Client: The target is a DUF892 family protein from Alphaproteobacteria: MTDLEDRLERFETLTAECELITQLATDSTKREFYLKLAEQCRQLAVDLRQEIATKADATKTAATKAAA

The starting minibinder is: SEEEEEVSAAAEAIMQQIYNILSGLAKDQKKHFEEAKKRGDKKDLKIIKRQLKVAVRIIIVISERASDELKKRLKKVKKALEKLIKKAEEAINS

This is the structural model for those sequences.
């Protein structure tokens, strides 16, 4: 949990940094590379966020089962 | 499980796309570095260095979960980016 949450935070920070680079870039080629990079990093963050949620649900399900 | 494998396969595909983007970025940023160095544009060199460090940090984070084959590819691009960062630092401080 903590390791995945730390990785998510770092990815969200890196995604935001790529988005800022894209917004400020005057060169179209640099802008295109950082835009595509931001999009892929955002997709990984979504994927990681879903993994964290899945593991949280599994823990909740296990706790409910044990209580029963 | 199939869910874990699908997430892992999807994540690997995204990381492979990041590798492809970074390979092109390394070539593009090398060109921008050489132009900034010729102009003696230390402000642009500092910007290039900062941006290359973002790319390197992305590689570090994704390498933690990448397949062994992708890790090897990422390491090569990381070394290329780090070489440019070092050259930029030298040009800034010269």

Consultant: All structures and binding outcomes here are computed predictions, not measurements.

Client: What happens with p.Val7Thr/p.Ile18Val/p.Leu22Val/p.Arg65Ile in the binder?

Consultant: Loop residue Val7 grazes target Asp47 and Glu51. In helix 1, Ile18 and Leu22 meet target Leu37; in helix 2, Arg65 forms a salt bridge with target Glu51. Predicted affinity decreases sharply from the starting design, our reference, with no reliable placement on the target. Shorter hydrophobic side chains and the missing charge could both contribute.

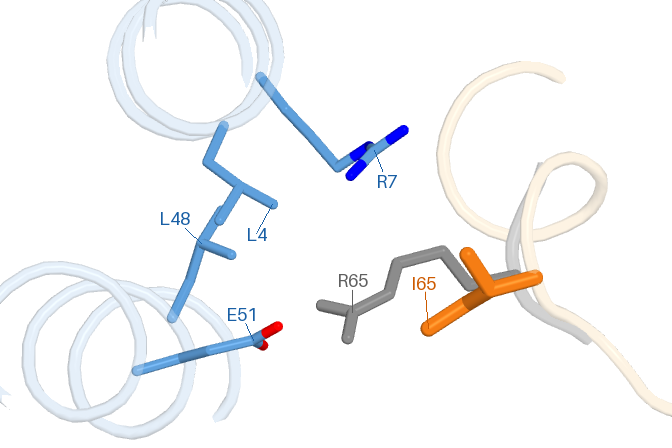
Binder p.Arg65Ile near target Arg7 and Glu51, with the old side chain gray, the new orange and target residues blue. Dashes in these pictures mark polar contacts in a single prediction; only those that persist from model to model count as bonds in the text.

Client: And p.Ile21Ser/p.Arg65Trp?

Consultant: Binder Ile21 rests against target Phe33, Lys36 and Leu37, while Arg65 pairs with target Glu51. This is expected to be a much weaker binder, and its docking is uncertain. Serine offers little nonpolar surface, and tryptophan cannot form a salt bridge.

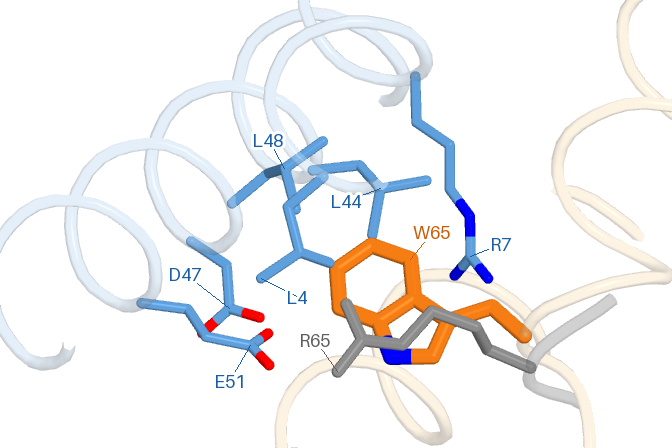
Binder p.Arg65Trp with target Arg7, Leu48 and Glu51.

Client: What about p.Ile14Phe/p.Leu52Tyr?

Consultant: Binder Ile14 lies against target Gln40, Gln43 and Leu44; Leu52 only brushes target Tyr34. The pair is predicted to destabilize the complex severely, leaving no trustworthy arrangement. Either aromatic ring may be too bulky.

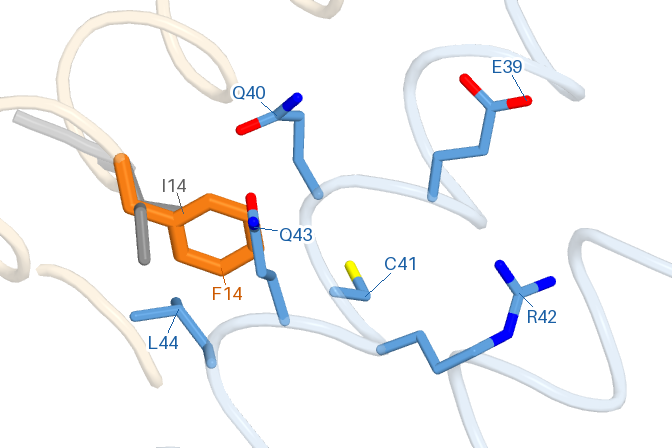
Binder p.Ile14Phe with target Gln40, Gln43 and Leu44.

Client: How does p.Val7Asn/p.Ala11Phe/p.Leu25Trp/p.Ile62Phe fare?

Consultant: Binder Val7 and Ala11 skim target Asp47, Leu25 sits against target Phe33 and Tyr34, and Ile62 meets target Phe11. Predicted binding is greatly reduced. The new contacts are unresolved, but three larger side chains may crowd the helices apart.

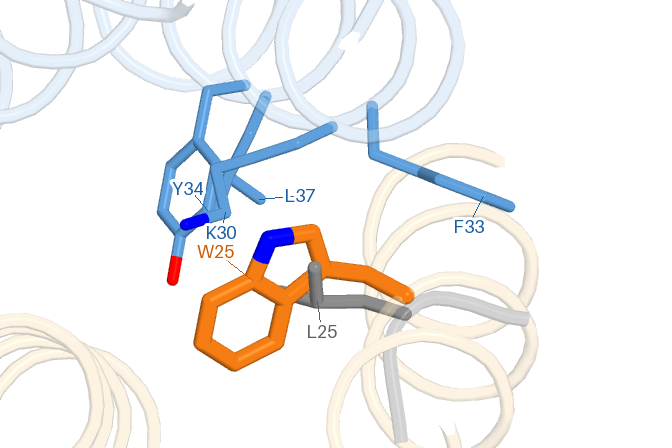
Binder p.Leu25Trp with target Phe33 and Tyr34.

Client: What does p.Gln17His/p.His32Asn do?

Consultant: Binder Gln17 touches target Gln40, and His32 hydrogen-bonds to Asp27 in a target loop. The variant is predicted to diminish binding substantially, with no dependable binding mode. Both replacements remain polar, so reach and geometry may matter.

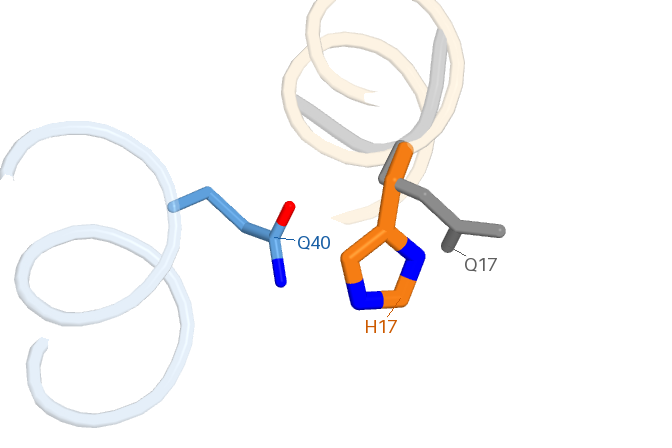
Binder p.Gln17His beside target Gln40.

Client: And p.Leu25Met/p.Gln29Gly/p.Gln51Phe/p.Arg57Gln?

Consultant: Binder Leu25 contacts target Phe33 and Tyr34, and Gln29 grazes target Lys30. Gln51 hydrogen-bonds to that lysine, while Arg57 pairs with target Glu17. Predicted affinity decreases steeply, and the placement is doubtful. Phenylalanine lacks a polar tip, glutamine lacks charge, and glycine may loosen the helix.

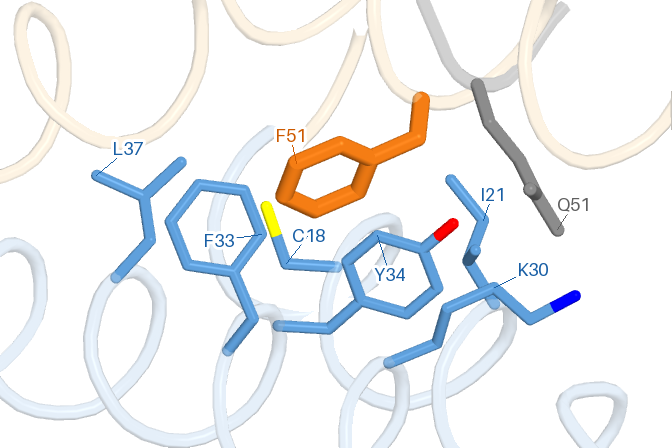
Binder p.Gln51Phe with target Ile21, Lys30 and Tyr34.

Client: What about p.Gly24Arg/p.Ile58Val?

Consultant: Binder Gly24 just reaches target Phe33, and Ile58 nestles among target Leu14, Leu37 and Cys41. The result is expected to be a far weaker binder, without a credible docked structure. Valine removes only one carbon, whereas arginine adds considerable bulk and charge and may be the greater disturbance.

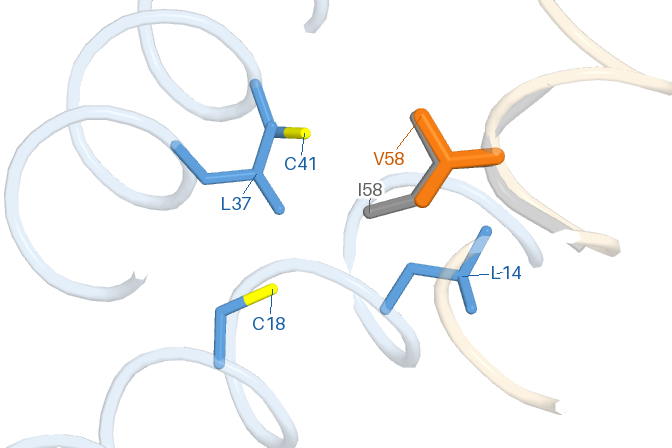
Binder p.Ile58Val with target Leu14, Leu37 and Cys41.

Client: How about p.Leu25Trp/p.Val61Leu?

Consultant: Binder Leu25 leans on target Phe33 and Tyr34, and Val61 on target Arg7 and Phe11. Together these mutations are predicted to destabilize the complex greatly. No convincing fit emerges; perhaps one or both sites lack spare room.

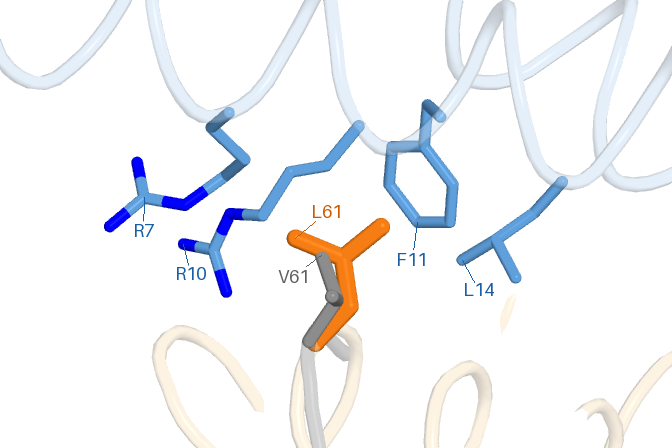
Binder p.Val61Leu with target Arg7, Phe11 and Leu14.

Client: What comes of p.Ala11Trp/p.Leu25Val/p.Gln29Phe/p.Arg65Asn?

Consultant: Binder Ala11 and Gln29 make glancing contacts, Leu25 covers target Phe33 and Tyr34, and Arg65 sits between target Arg7 and Glu51. Predicted binding is heavily reduced, and the interface is uncertain. Asparagine removes repulsion from that arginine but also attraction to the glutamate, and the other mutations obscure its effect.

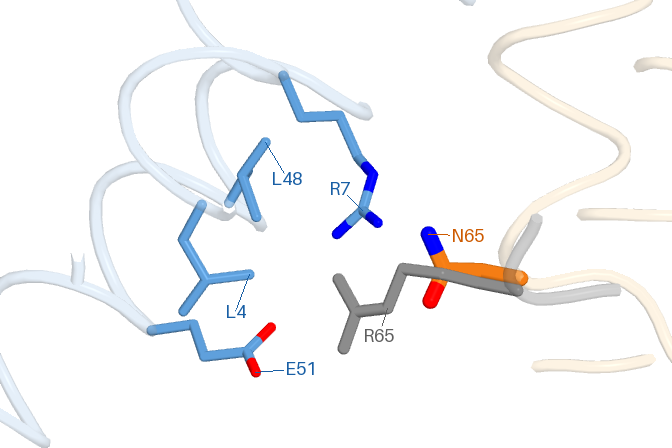
Binder p.Arg65Asn with target Arg7 and Glu51.

Client: And p.Ile14Thr/p.Leu25Tyr?

Consultant: Binder Ile14 contacts target Gln40, Gln43 and Leu44, while Leu25 faces target Phe33 and Tyr34. Predicted affinity decreases markedly, with no reliable pose. Threonine may put a hydroxyl against the target's leucine, or tyrosine may not fit beside its rings.

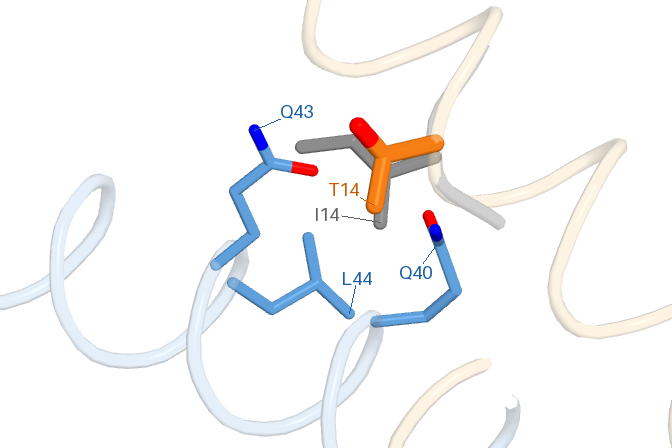
Binder p.Ile14Thr with target Gln40, Gln43 and Leu44.

Client: What about p.Met15Ile/p.Ile21Leu/p.Ile58Trp/p.Ile62Thr?

Consultant: These binder residues all touch hydrophobic groups: Met15 meets target Leu44, Ile21 and Ile58 share target Leu37, and Ile62 meets target Phe11. The set is predicted to diminish binding drastically. The contacts cannot be trusted, though tryptophan could overfill its site and threonine offers less nonpolar surface.

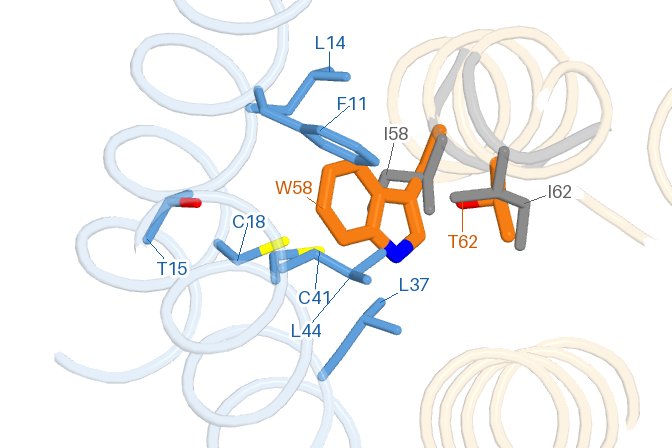
Binder p.Ile58Trp/p.Ile62Thr with target Phe11, Leu14, Leu37 and Cys41.

Client: How does p.His32Leu/p.Val61Ala compare?

Consultant: Binder His32 hydrogen-bonds to target Asp27, and Val61 touches target Arg7 and Phe11. A much weaker binder is expected, its position unresolved. Leucine cannot supply that bond, and alanine may leave a gap.

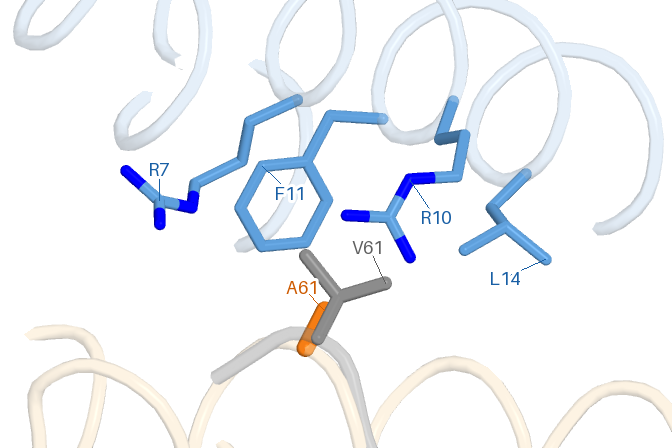
Binder p.Val61Ala with target Arg7 and Phe11.

Client: And p.Ile18Val/p.Ile21Gln/p.Gln51Phe/p.Arg57Ile?

Consultant: Binder Ile18 and Ile21 flank target Leu37, while Gln51 and Arg57 engage target Lys30 and Glu17, respectively. Predicted binding is sharply reduced, with no convincing complex. The likely problem is mismatch: less hydrophobic surface against leucine, and more against charged groups.

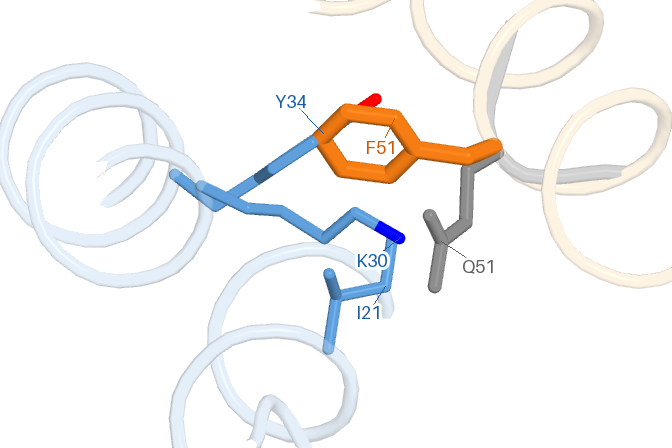
Binder p.Gln51Phe with target Ile21, Lys30 and Tyr34.

Client: What does p.Gln51Leu/p.Val61Tyr do?

Consultant: Binder Gln51 hydrogen-bonds to target Lys30, and Val61 lies by target Arg7 and Phe11. The combination is predicted to destabilize the complex considerably, and docking is unreliable. Leucine gives the lysine no polar partner, while tyrosine may be oversized.

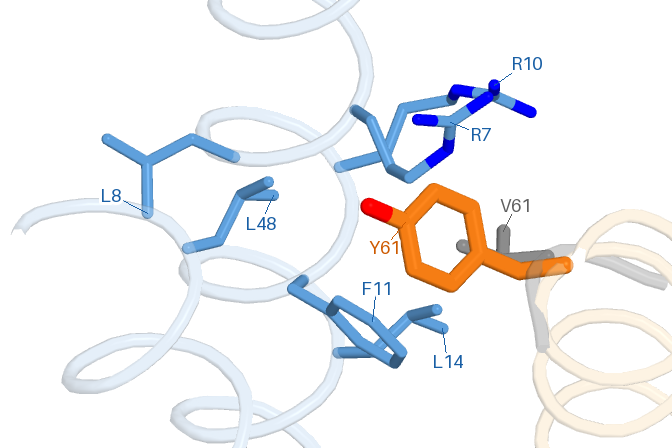
Binder p.Val61Tyr with target Arg7, Arg10 and Phe11.

Client: How about p.Leu25Tyr/p.Glu64Tyr?

Consultant: Binder Leu25 adjoins target Phe33 and Tyr34; Glu64 forms salt bridges with target Arg7 and Arg10. Predicted affinity decreases greatly, leaving no dependable interface. Losing the acid is a plausible cause, though every variant replacing Leu25 has also fared poorly.

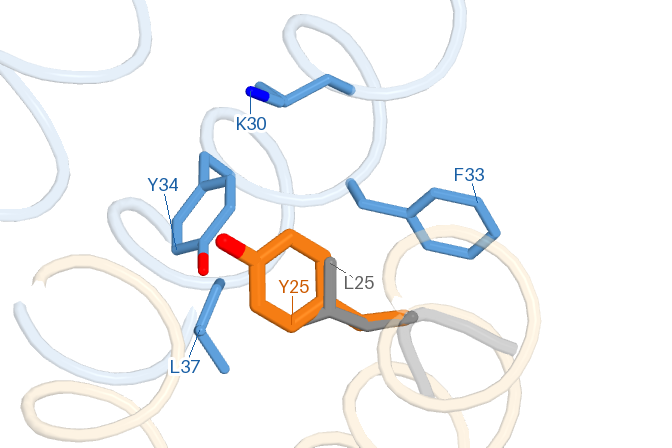
Binder p.Leu25Tyr with target Phe33 and Tyr34.

Client: What about p.Ser1Asn/p.Ile14Ala/p.Gln51Asp/p.Ile58Val?

Consultant: Binder Ser1 has no lasting target contact. Ile14 touches target Gln40, Gln43 and Leu44, and Ile58 meets target Leu14, Leu37 and Cys41. Gln51 lies against target Ile21 and Lys30, hydrogen-bonding to the lysine and, through a backbone bond, to target Tyr34. This variant is predicted to boost binding and becomes the reference, carrying all four mutations forward.

Asp51 forms a salt bridge with target Lys30, keeps the backbone bond and now also rests against target Tyr34. Ala14 retains only target Leu44, Val58 keeps the same partners, and Asn1 stays clear. Binder Gln29 settles against target Lys30, and Val61 against target Leu14. Charge pairing may help, as may closer seating of smaller side chains, but no mutation is isolated. Since valine is tolerated at 58 here, suspicion in the earlier pairing falls on p.Gly24Arg.

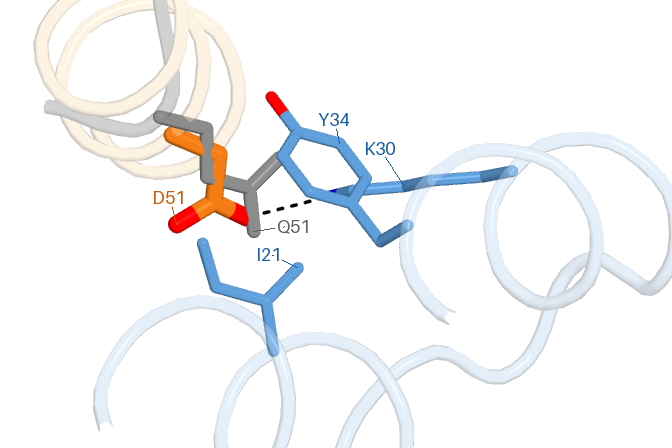
Binder p.Gln51Asp with target Ile21, Lys30 and Tyr34.

Client: And p.Leu22Pro/p.Asp51Glu?

Consultant: Binder Leu22 contacts target Leu37, and Asp51 pairs with target Lys30. Against the new reference, predicted binding is greatly reduced, with no credible placement. Proline probably disrupts helix 1. Glutamate keeps the charge, but its extra length cannot be judged separately.

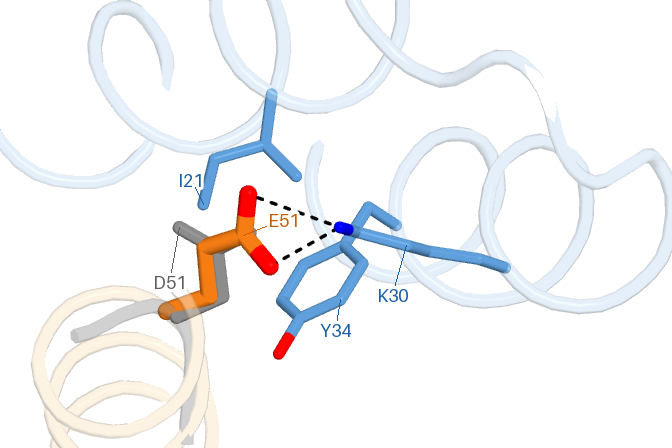
Binder p.Asp51Glu with target Ile21, Lys30 and Tyr34.

Client: What happens with p.Glu5Pro/p.Gln29Glu?

Consultant: Binder Glu5 sits in a loop without steady target contact, while Gln29 rests against target Lys30. Predicted affinity increases, so both mutations enter the reference.

Glu29 adds a salt bridge to target Lys30 and a hydrogen bond to target Tyr34; Pro5 stays off the interface. Nearby, binder His32 now touches target Lys30, Asp28 trades a hydrogen bond for packing with target Thr29, and Asp51 no longer packs against target Tyr34. Another acid beside the lysine is the likeliest explanation, although proline may contribute indirectly.

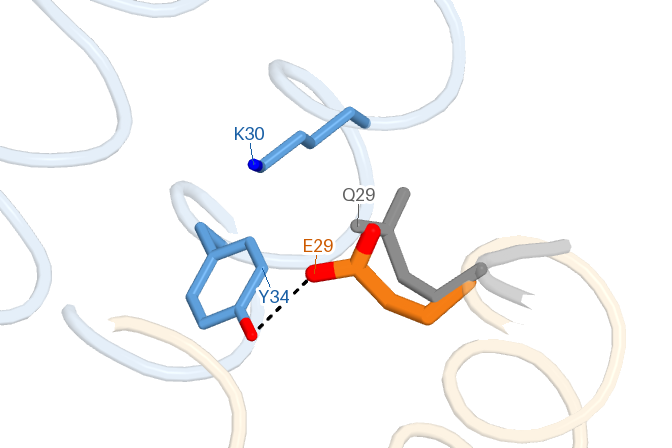
Binder p.Gln29Glu with target Lys30 and Tyr34.

Client: Which design is best overall?

Consultant: The one carrying p.Ser1Asn/p.Glu5Pro/p.Ile14Ala/p.Gln29Glu/p.Gln51Asp/p.Ile58Val. It has a confidently modelled interface and is expected to be a much stronger binder than the start.

Its sequence is: NEEEPEVSAAAEAAMQQIYNILSGLAKDEKKHFEEAKKRGDKKDLKIIKRDLKVAVRVIIVISERASDELKKRLKKVKKALEKLIKKAEEAINS

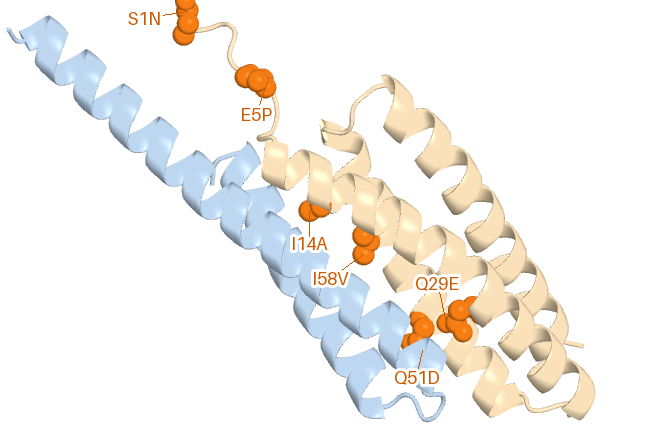
The final complex, with the target pale blue, the binder pale orange and side chains differing from the start as orange spheres.

Client: So what does this target want from a binder?

Consultant: The predictions favor two helices presenting aliphatic side chains, bordered by complementary charges. On helix 1, Ala14 and Met15 meet target Leu44, while Ile18, Ile21, Leu22 and Leu25 cover the patch formed by target Phe33, Tyr34 and Leu37. On helix 2, Val58, Val61 and Ile62 cover target Phe11, Leu14, Leu37 and Cys41. Small side chains suffice at 14 and 58.

Around that core, the favored pattern is binder Glu29 and Asp51 at target Lys30, His32 at target Asp27, Arg57 at target Glu17, Glu64 at target Arg7 and Arg10, and Arg65 at target Glu51.

The predictions argue against adding aromatic bulk, making the core polar, removing those polar partners or putting proline within a contact helix. Because mutations always come in groups, these patterns are firmer than a verdict on any single one.